The target is a putative RNA-binding protein of the YhbY family from Parascardovia denticolens.

Target sequence: MARPLTKTQLKTLKTMAMPLKPLLIIGKNNVTDAVVKQAFGLLAQKELIKIQVLADTSEVTVKEAAEDLAGQLGATVVSAMGNRAVLFKRSSRKDIEHIKLGA

Starting binder sequence: GYVVRPSELTTPNGYTVFIDITVRRGLTPTVVSATIEGDTLTLVLKVGDREVTVTFDNASDAKRNRAFSATVRVGDDEIHVDVLLLRPRQ

Backbone model:
Amino acid sequence: MARPLTKTQLKTLKTMAMPLKPLLIIGKNNVTDAVVKQAFGLLAQKELIKIQVLADTSEVTVKEAAEDLAGQLGATVVSAMGNRAVLFKRSSRKDIEHIKLGA
Amino acid sequence: GYVVRPSELTTPNGYTVFIDITVRRGLTPTVVSATIEGDTLTLVLKVGDREVTVTFDNASDAKRNRAFSATVRVGDDEIHVDVLLLRPRQ
Repeated sequence: MARPLTKTQLKTLKTMAMPLKPLLIIGKNNVTDAVVKQAFGLLAQKELIKIQVLADTSEVTVKEAAEDLAGQLGATVVSAMGNRAVLFKRSSRKDIEHIKLGA
Repeated sequence: GYVVRPSELTTPNGYTVFIDITVRRGLTPTVVSATIEGDTLTLVLKVGDREVTVTFDNASDAKRNRAFSATVRVGDDEIHVDVLLLRPRQ
């Protein structure tokens, strides 16, 4: 089973996430099943993704959306600030390059 | 190497299940069935000529979707299963 991330591991992930572009956009319909399925596939392939919540149209904060999505997917919210959040989940796929986090 | 074989099924009681099976190239995985009884999701998988059953507890929640993963041995091979279970919709 996945272990909780240490503070050092979270800092590493935050640094790795800085240059990422948002791959998932959440708008007026908030966290839909389509959004969940997109995030499921992206996390399985990339392990670390950035999401964006459109402040003009969404009724949820970025933190609320990130926590909801992570809870459904068993992912960790690495950061949630402004209109962007970062999620991490170790992937079981053998065909990807896995992020190295150390102990 | 490895390949990912996606599947989508609906359980008899209306849940939508997305299943990605990661296997060594040359194997032909299929999902034979997906069922939810109580709070347990049961998958029956066929990999080549072998059949394997994988179960996940705490599978249903009327209010939220669930994701699962498992590593399963099938003969001399090891496969990886990623599952997204969508709650039933009206």

All structures and binding effects here are model predictions, not experimental findings.

Q: Is complex formation with the target predicted to be favoured or disfavoured by the binder mutations Val83→Ala/Arg89→Met?

A: Neither; it is about unchanged, so the starting design remains the parent, the best design so far. Position 83 only grazes target Phe40 either way. Met89 gives up a loop salt bridge to target Asp33, which suggests that this bridge is dispensable.

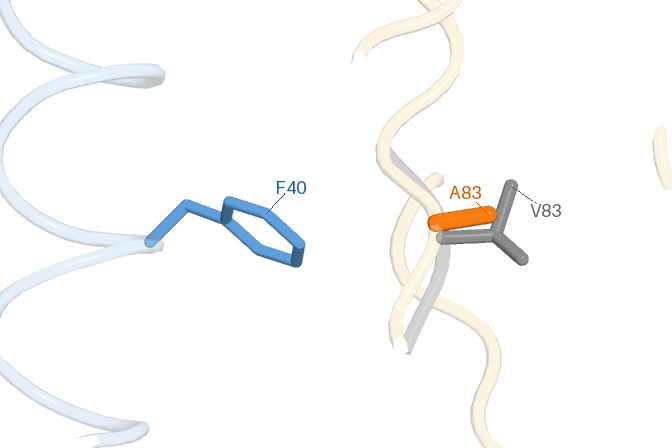
Val83→Ala beside target Phe40, with the old side chain gray, the new one orange and target residues blue. Throughout, dashed lines are the polar contacts of just the one model drawn; some don't hold up in repeat predictions, and the text doesn't count them.

Q: Is the Asn65→Tyr/Val81→Phe variant predicted to be a poorer binder than the parent?

A: Yes, a poorer binder. The binder's loop residue Asn65 hydrogen-bonds to target Asp33 and Gln72. Tyrosine keeps the Asp33 bond but merely leans on Gln72, and binder Ala67 loses its backbone bond to Gln72. Position 81 makes no lasting target contact, though a bulky ring there could disturb the fold.

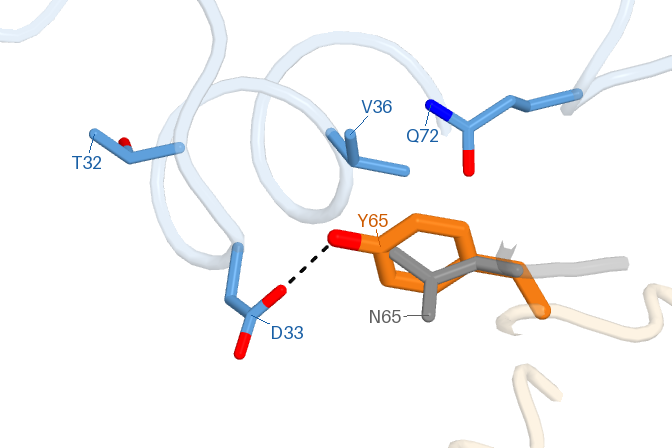
Asn65→Tyr with target Asp33, Val36 and Gln72.

Q: Is Thr28→Pro/His80→Asp expected to damage the interface?

A: Yes, predicted binding suffers badly, and the binder can no longer be placed reliably. In the parent, strand residue His80 rests against target Ser92 and Lys94, while Thr28 makes no lasting contact. Losing the ring or stiffening the loop with proline could be responsible.

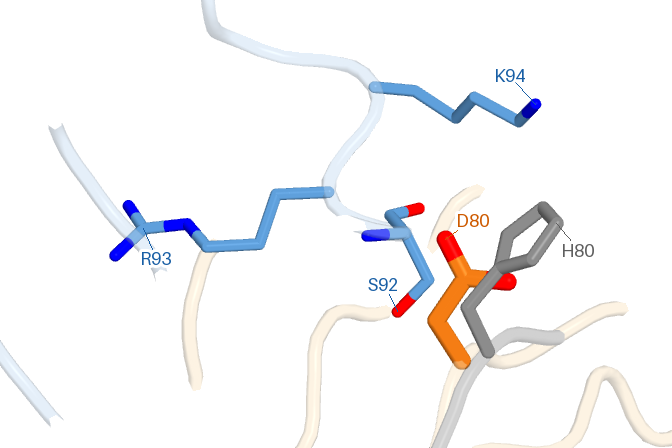
His80→Asp with target Ser92, Arg93 and Lys94.

Q: Does the model favour or disfavour complex formation with Asp20→Gly/Arg66→Phe?

A: It strongly disfavours it. Gly20 loses a faint contact with target Phe40, position 66 still only brushes target Gln72, and binder Ala67 loses its backbone bond to Gln72. Glycine may loosen its strand, but neither mutation is tested alone.

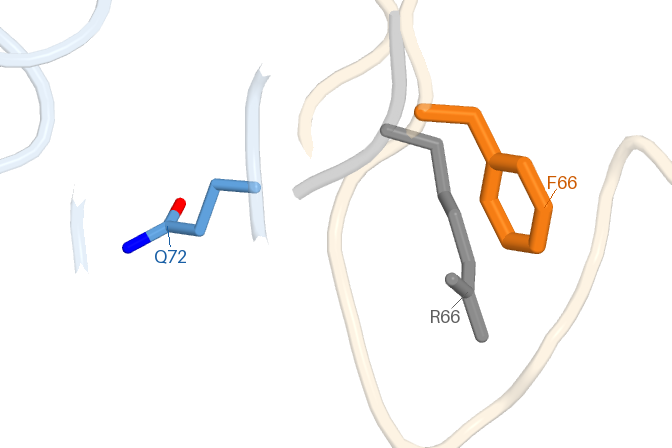
Arg66→Phe beside target Gln72.

Q: Is the Thr22→Val/Val81→Ala variant a poorer binder in the prediction?

A: No, an equivalent one, and the parent stays. Val22 settles against target Arg93, which threonine hardly reaches, and position 81 still has no target partner. The extra packing brings no evident net gain.

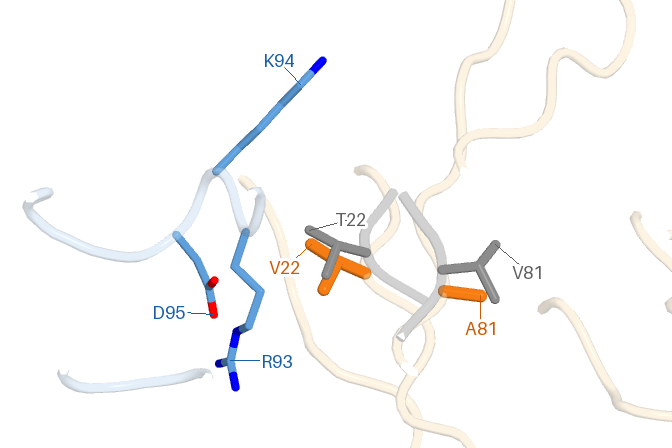
Thr22→Val/Val81→Ala with target Arg93, Lys94 and Asp95.

Q: Would Asn65→Ala/Leu84→Phe be expected to harm the interface?

A: Yes, severely; the model finds no dependable arrangement. Alanine cannot make the hydrogen bonds of Asn65. The parent's Leu84 nestles against Val36, Lys37 and Phe40 on a target helix, where a rigid ring may not fit.

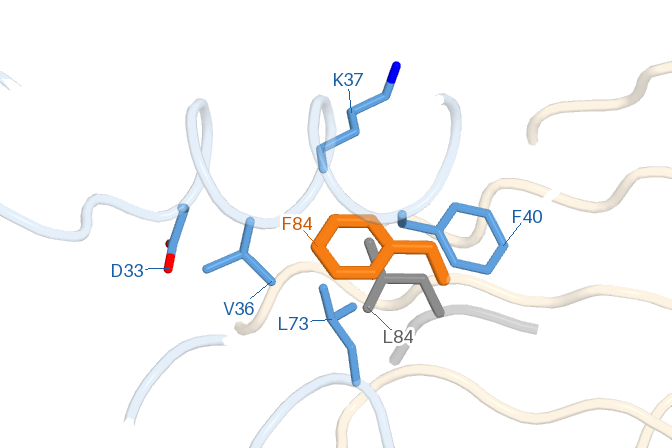
Leu84→Phe with target Val36, Lys37 and Phe40.

Q: Is complex formation predicted to be favoured or disfavoured by Val83→Tyr/Leu86→Phe?

A: Disfavoured. Tyr83 still only skims target Phe40, while Phe86 extends leucine's contact with target Asp33 to Val36. Binder Asn65 and Ala67 lose their hydrogen bonds to the target, but they also do so in the harmless Val83→Ala/Arg89→Met step, so this hardly explains the decline.

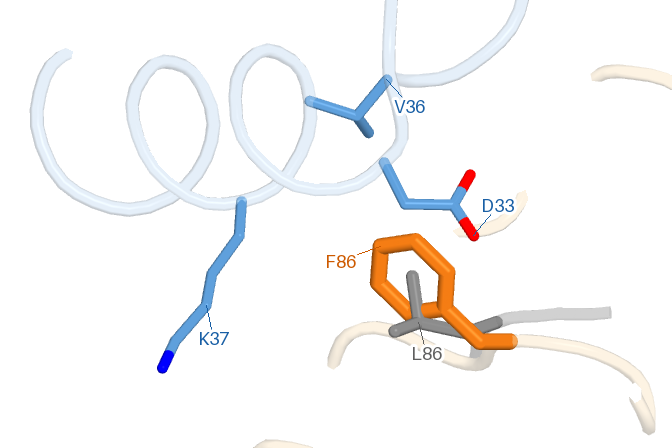
Leu86→Phe with target Asp33, Val36 and Lys37.

Q: Is the Ser69→Gln/Asp82→Trp variant modelled as a poorer binder than the parent?

A: Yes, far poorer. Gln69 hydrogen-bonds to target Arg90 and Ser92, where serine only grazes Ser92. Trp82 spreads beyond target Phe40, the aspartate's partner, to Ala44 and Lys89. The added contacts do not explain the loss, though tryptophan may be too bulky here.

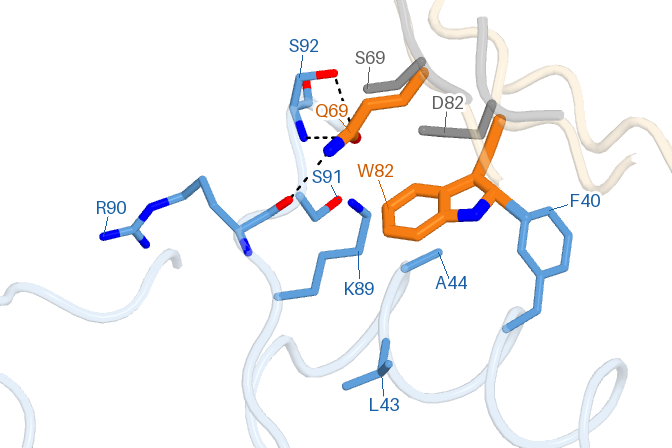
Ser69→Gln/Asp82→Trp with target Phe40, Ala44, Lys89, Arg90 and Ser92.

Q: Does Val4→Lys/Leu86→His damage the predicted interface?

A: Yes, binding likely suffers. Val4, on the first strand, lightly touches target Arg93 and Asp95, and lysine brings a positive charge near that arginine. His86 keeps leucine's contact with target Asp33, so repulsion at position 4 is a plausible cause.

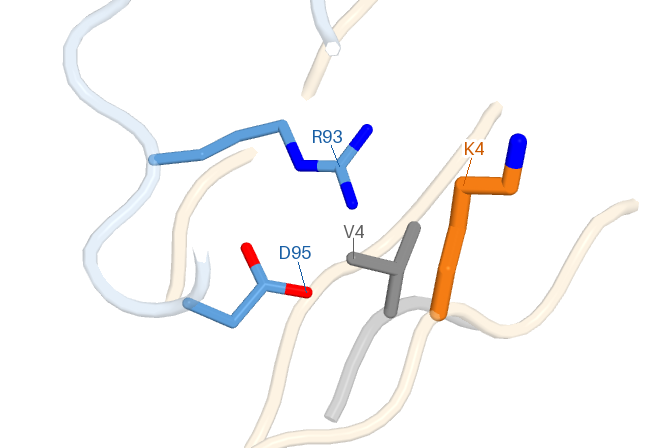
Val4→Lys with target Arg93 and Asp95.

Q: Is computed complex formation favoured or disfavoured by Pro6→Glu/Phe68→Met?

A: Favoured, and this variant becomes the parent. Neither position holds a lasting target contact before or after, so contacts do not explain the gain. Replacing proline may let the first strand adopt a more regular shape.

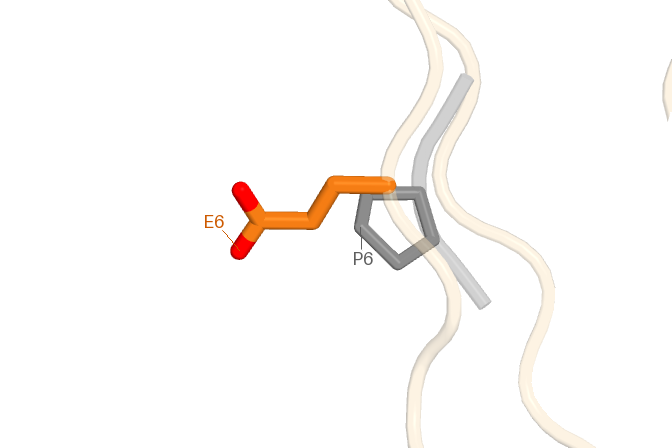
Pro6→Glu, with no target residue near enough to be drawn.

Q: Is the Phe18→Tyr/Arg66→Phe variant expected to bind more poorly than this parent?

A: Yes, more poorly. Either ring at strand position 18 lies against target Lys37, and position 66 stays at the fringe of target Gln72. These contacts offer no explanation, although Arg66→Phe has now appeared in two losing steps.

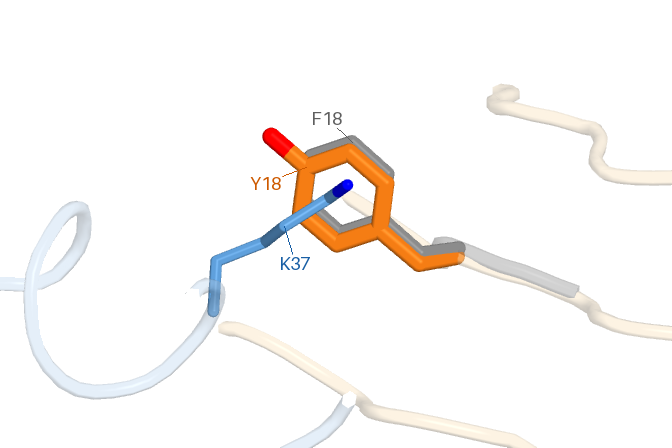
Phe18→Tyr beside target Lys37.

Q: Is Asp57→Glu/Ser69→Arg predicted to hurt the interface?

A: No, it likely benefits binding, and both mutations are carried forward. Position 57 makes no target contact. Unlike the parent's serine, Arg69 hydrogen-bonds to the backbone of target Arg90, despite the like charge of target Lys89 nearby. Binder Val4 also settles against target Arg93, and binder Thr22 and His80 against Lys94. Arginine's reach may help seat this loop.

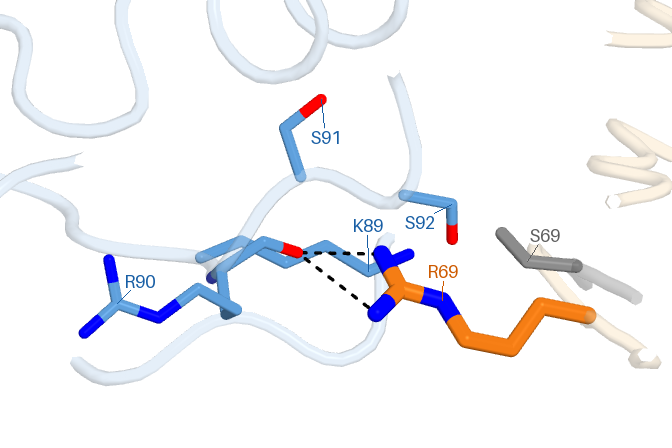
Ser69→Arg with target Lys89, Arg90 and Ser92.

Q: Does the prediction favour or disfavour complex formation with Arg69→His/Arg89→Tyr?

A: It disfavours it. The shorter His69 loses the bond to target Arg90 and only brushes Ser92. Position 89 gives up just a faint contact with target Asp33, making position 69 the likelier cause.

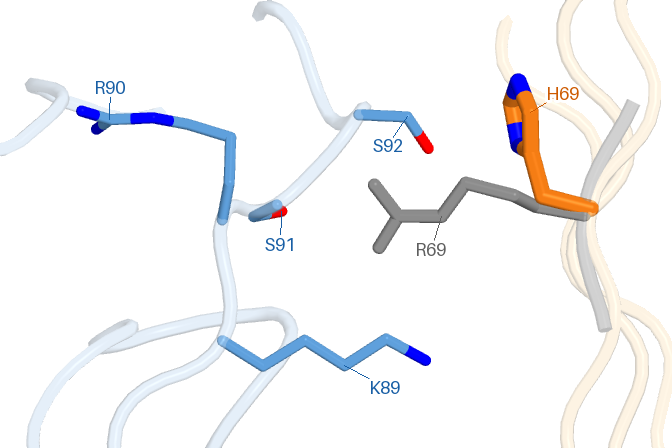
Arg69→His with target Lys89, Arg90 and Ser92.

Q: Is the Val4→Glu/Arg69→Asp variant predicted to be a poorer binder than the parent?

A: Yes, much poorer. Glu4 keeps valine's contact with target Arg93 and adds a salt bridge, but sits near the negative target Asp95. Asp69 hydrogen-bonds to target Ser92 instead of the Arg90 backbone. Matching this loop's overall positive charge is apparently not enough.

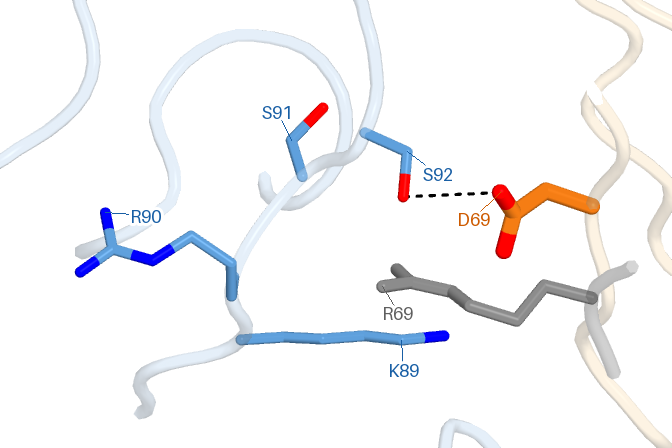
Arg69→Asp with target Lys89, Arg90 and Ser92.

Q: Would the model expect Phe18→Val/Lys46→Arg to damage the interface?

A: No, binding likely improves, and this becomes the parent. Val18 keeps the contact with target Lys37 and adds Phe40, while binder Glu8 gains a salt bridge to Lys37. Position 46 has no target partner. A compact side chain may let the helix sit closer, though its effect is not isolated.

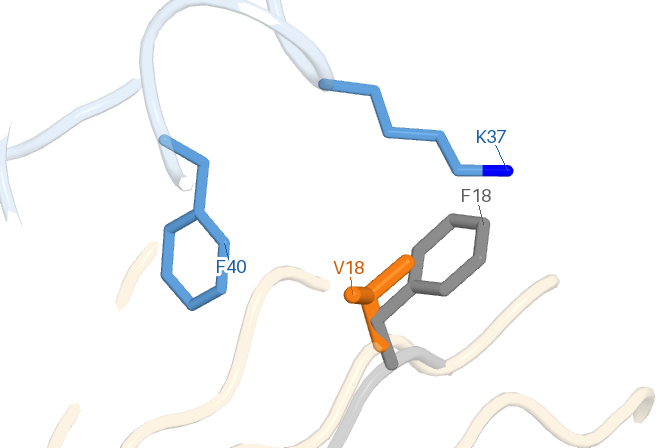
Phe18→Val with target Lys37 and Phe40.

Q: Is complex formation expected to be favoured or disfavoured by Tyr2→Leu/Glu8→Asp?

A: Strongly disfavoured. Asp8 preserves the salt bridge to target Lys37, but Leu2 loses tyrosine's contact with target Lys94, and binder Thr22 and His80 let go of that lysine too. The aromatic ring may hold its long side chain in place.

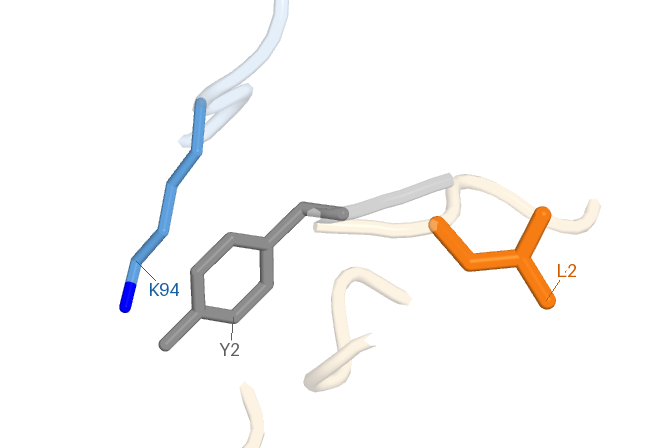
Tyr2→Leu beside target Lys94.

Q: Is the Tyr2→Asn/Arg64→Leu variant a poorer binder in the model?

A: Yes, far poorer. Asn2 still touches target Lys94, though it offers less surface than tyrosine. The parent's loop residue Arg64 rests on target Gly71 and hydrogen-bonds to its backbone, and leucine does neither. Both losses may matter.

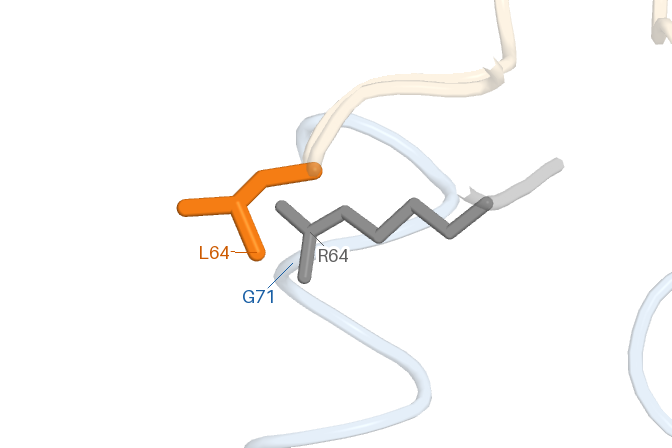
Arg64→Leu beside target Gly71, with the old binder laid onto the new pose.

Q: Does Asn65→Arg/Val83→Gly harm the predicted interface?

A: Yes, greatly, leaving the binder's placement uncertain. Arginine may be too long to bridge target Asp33 and Gln72 as Asn65 does. Val83 hardly meets target Phe40, but glycine there could weaken the strand carrying binder Leu84.

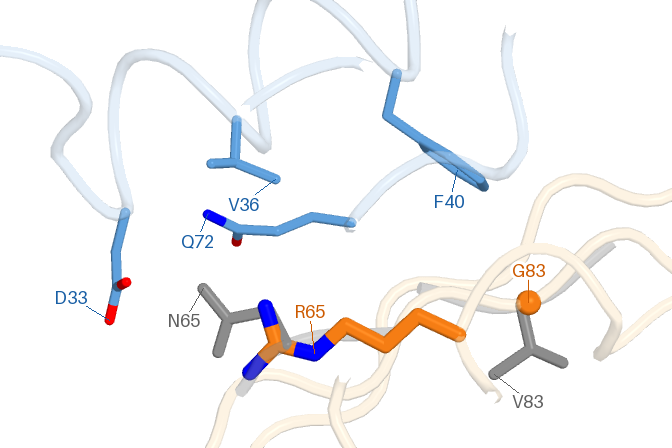
Asn65→Arg/Val83→Gly with target Asp33, Phe40 and Gln72, the variant laid onto the earlier design's pose.

Q: Is modelled complex formation favoured or disfavoured by Asp82→Glu/Leu84→Phe?

A: Heavily disfavoured, with no trustworthy arrangement found. The parent's Asp82 hydrogen-bonds to target Ser92, and glutamate may overshoot. Phenylalanine again replaces the leucine lying against target Val36, Lys37 and Phe40, with the same result, which points toward crowding without proving it.

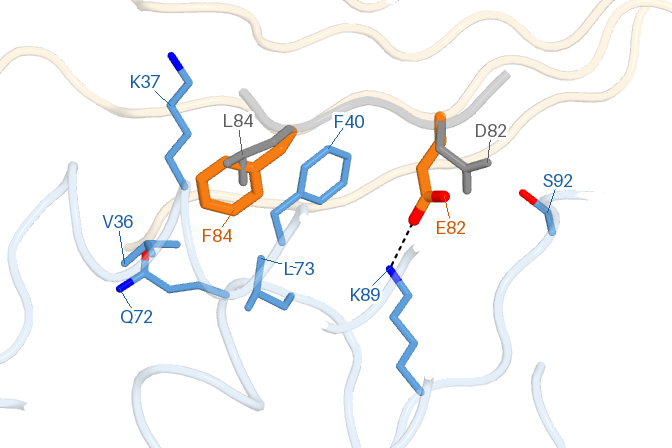
Asp82→Glu/Leu84→Phe with target Val36, Lys37, Phe40 and Ser92.

The best design carries Pro6→Glu/Phe18→Val/Lys46→Arg/Asp57→Glu/Phe68→Met/Ser69→Arg. It is predicted to bind far better than the start, with a confidently modelled interface.

Final binder sequence: GYVVRESELTTPNGYTVVIDITVRRGLTPTVVSATIEGDTLTLVLRVGDREVTVTFENASDAKRNRAMRATVRVGDDEIHVDVLLLRPRQ

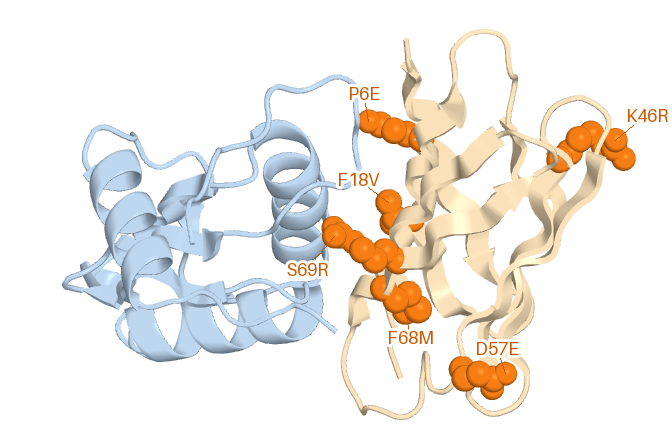
The final complex, with the target pale blue, the binder pale orange and side chains that differ from the start as orange spheres.

Against the target's helices, the predictions favour modest aliphatic side chains, binder Val18 and Leu84, on target Lys37 and Phe40, with binder Glu8 pairing with Lys37. Alongside, binder Asn65 hydrogen-bonds to target Asp33 and Gln72, binder Arg64 to the Gly71 backbone, and binder Ala67 to the Gln72 backbone.

Along the target's basic loop, they favour rings at binder Tyr2 and His80 against Lys94, and a long hydrogen-bond donor, binder Arg69, reaching the Arg90 backbone. In the final model, binder Glu6 and Asp20 form salt bridges with target Arg93, binder Val4 and Thr22 rest against it, and the short binder Asp82 bonds to target Ser92.

Because mutations come in pairs, the cautions are inferences. The predictions argue against larger side chains at binder positions 82 and 84, phenylalanine at 66, either charge at 4, glycine within strands, and replacing Tyr2, Asn65 or Arg69. Extra contacts alone do not reliably improve predicted binding.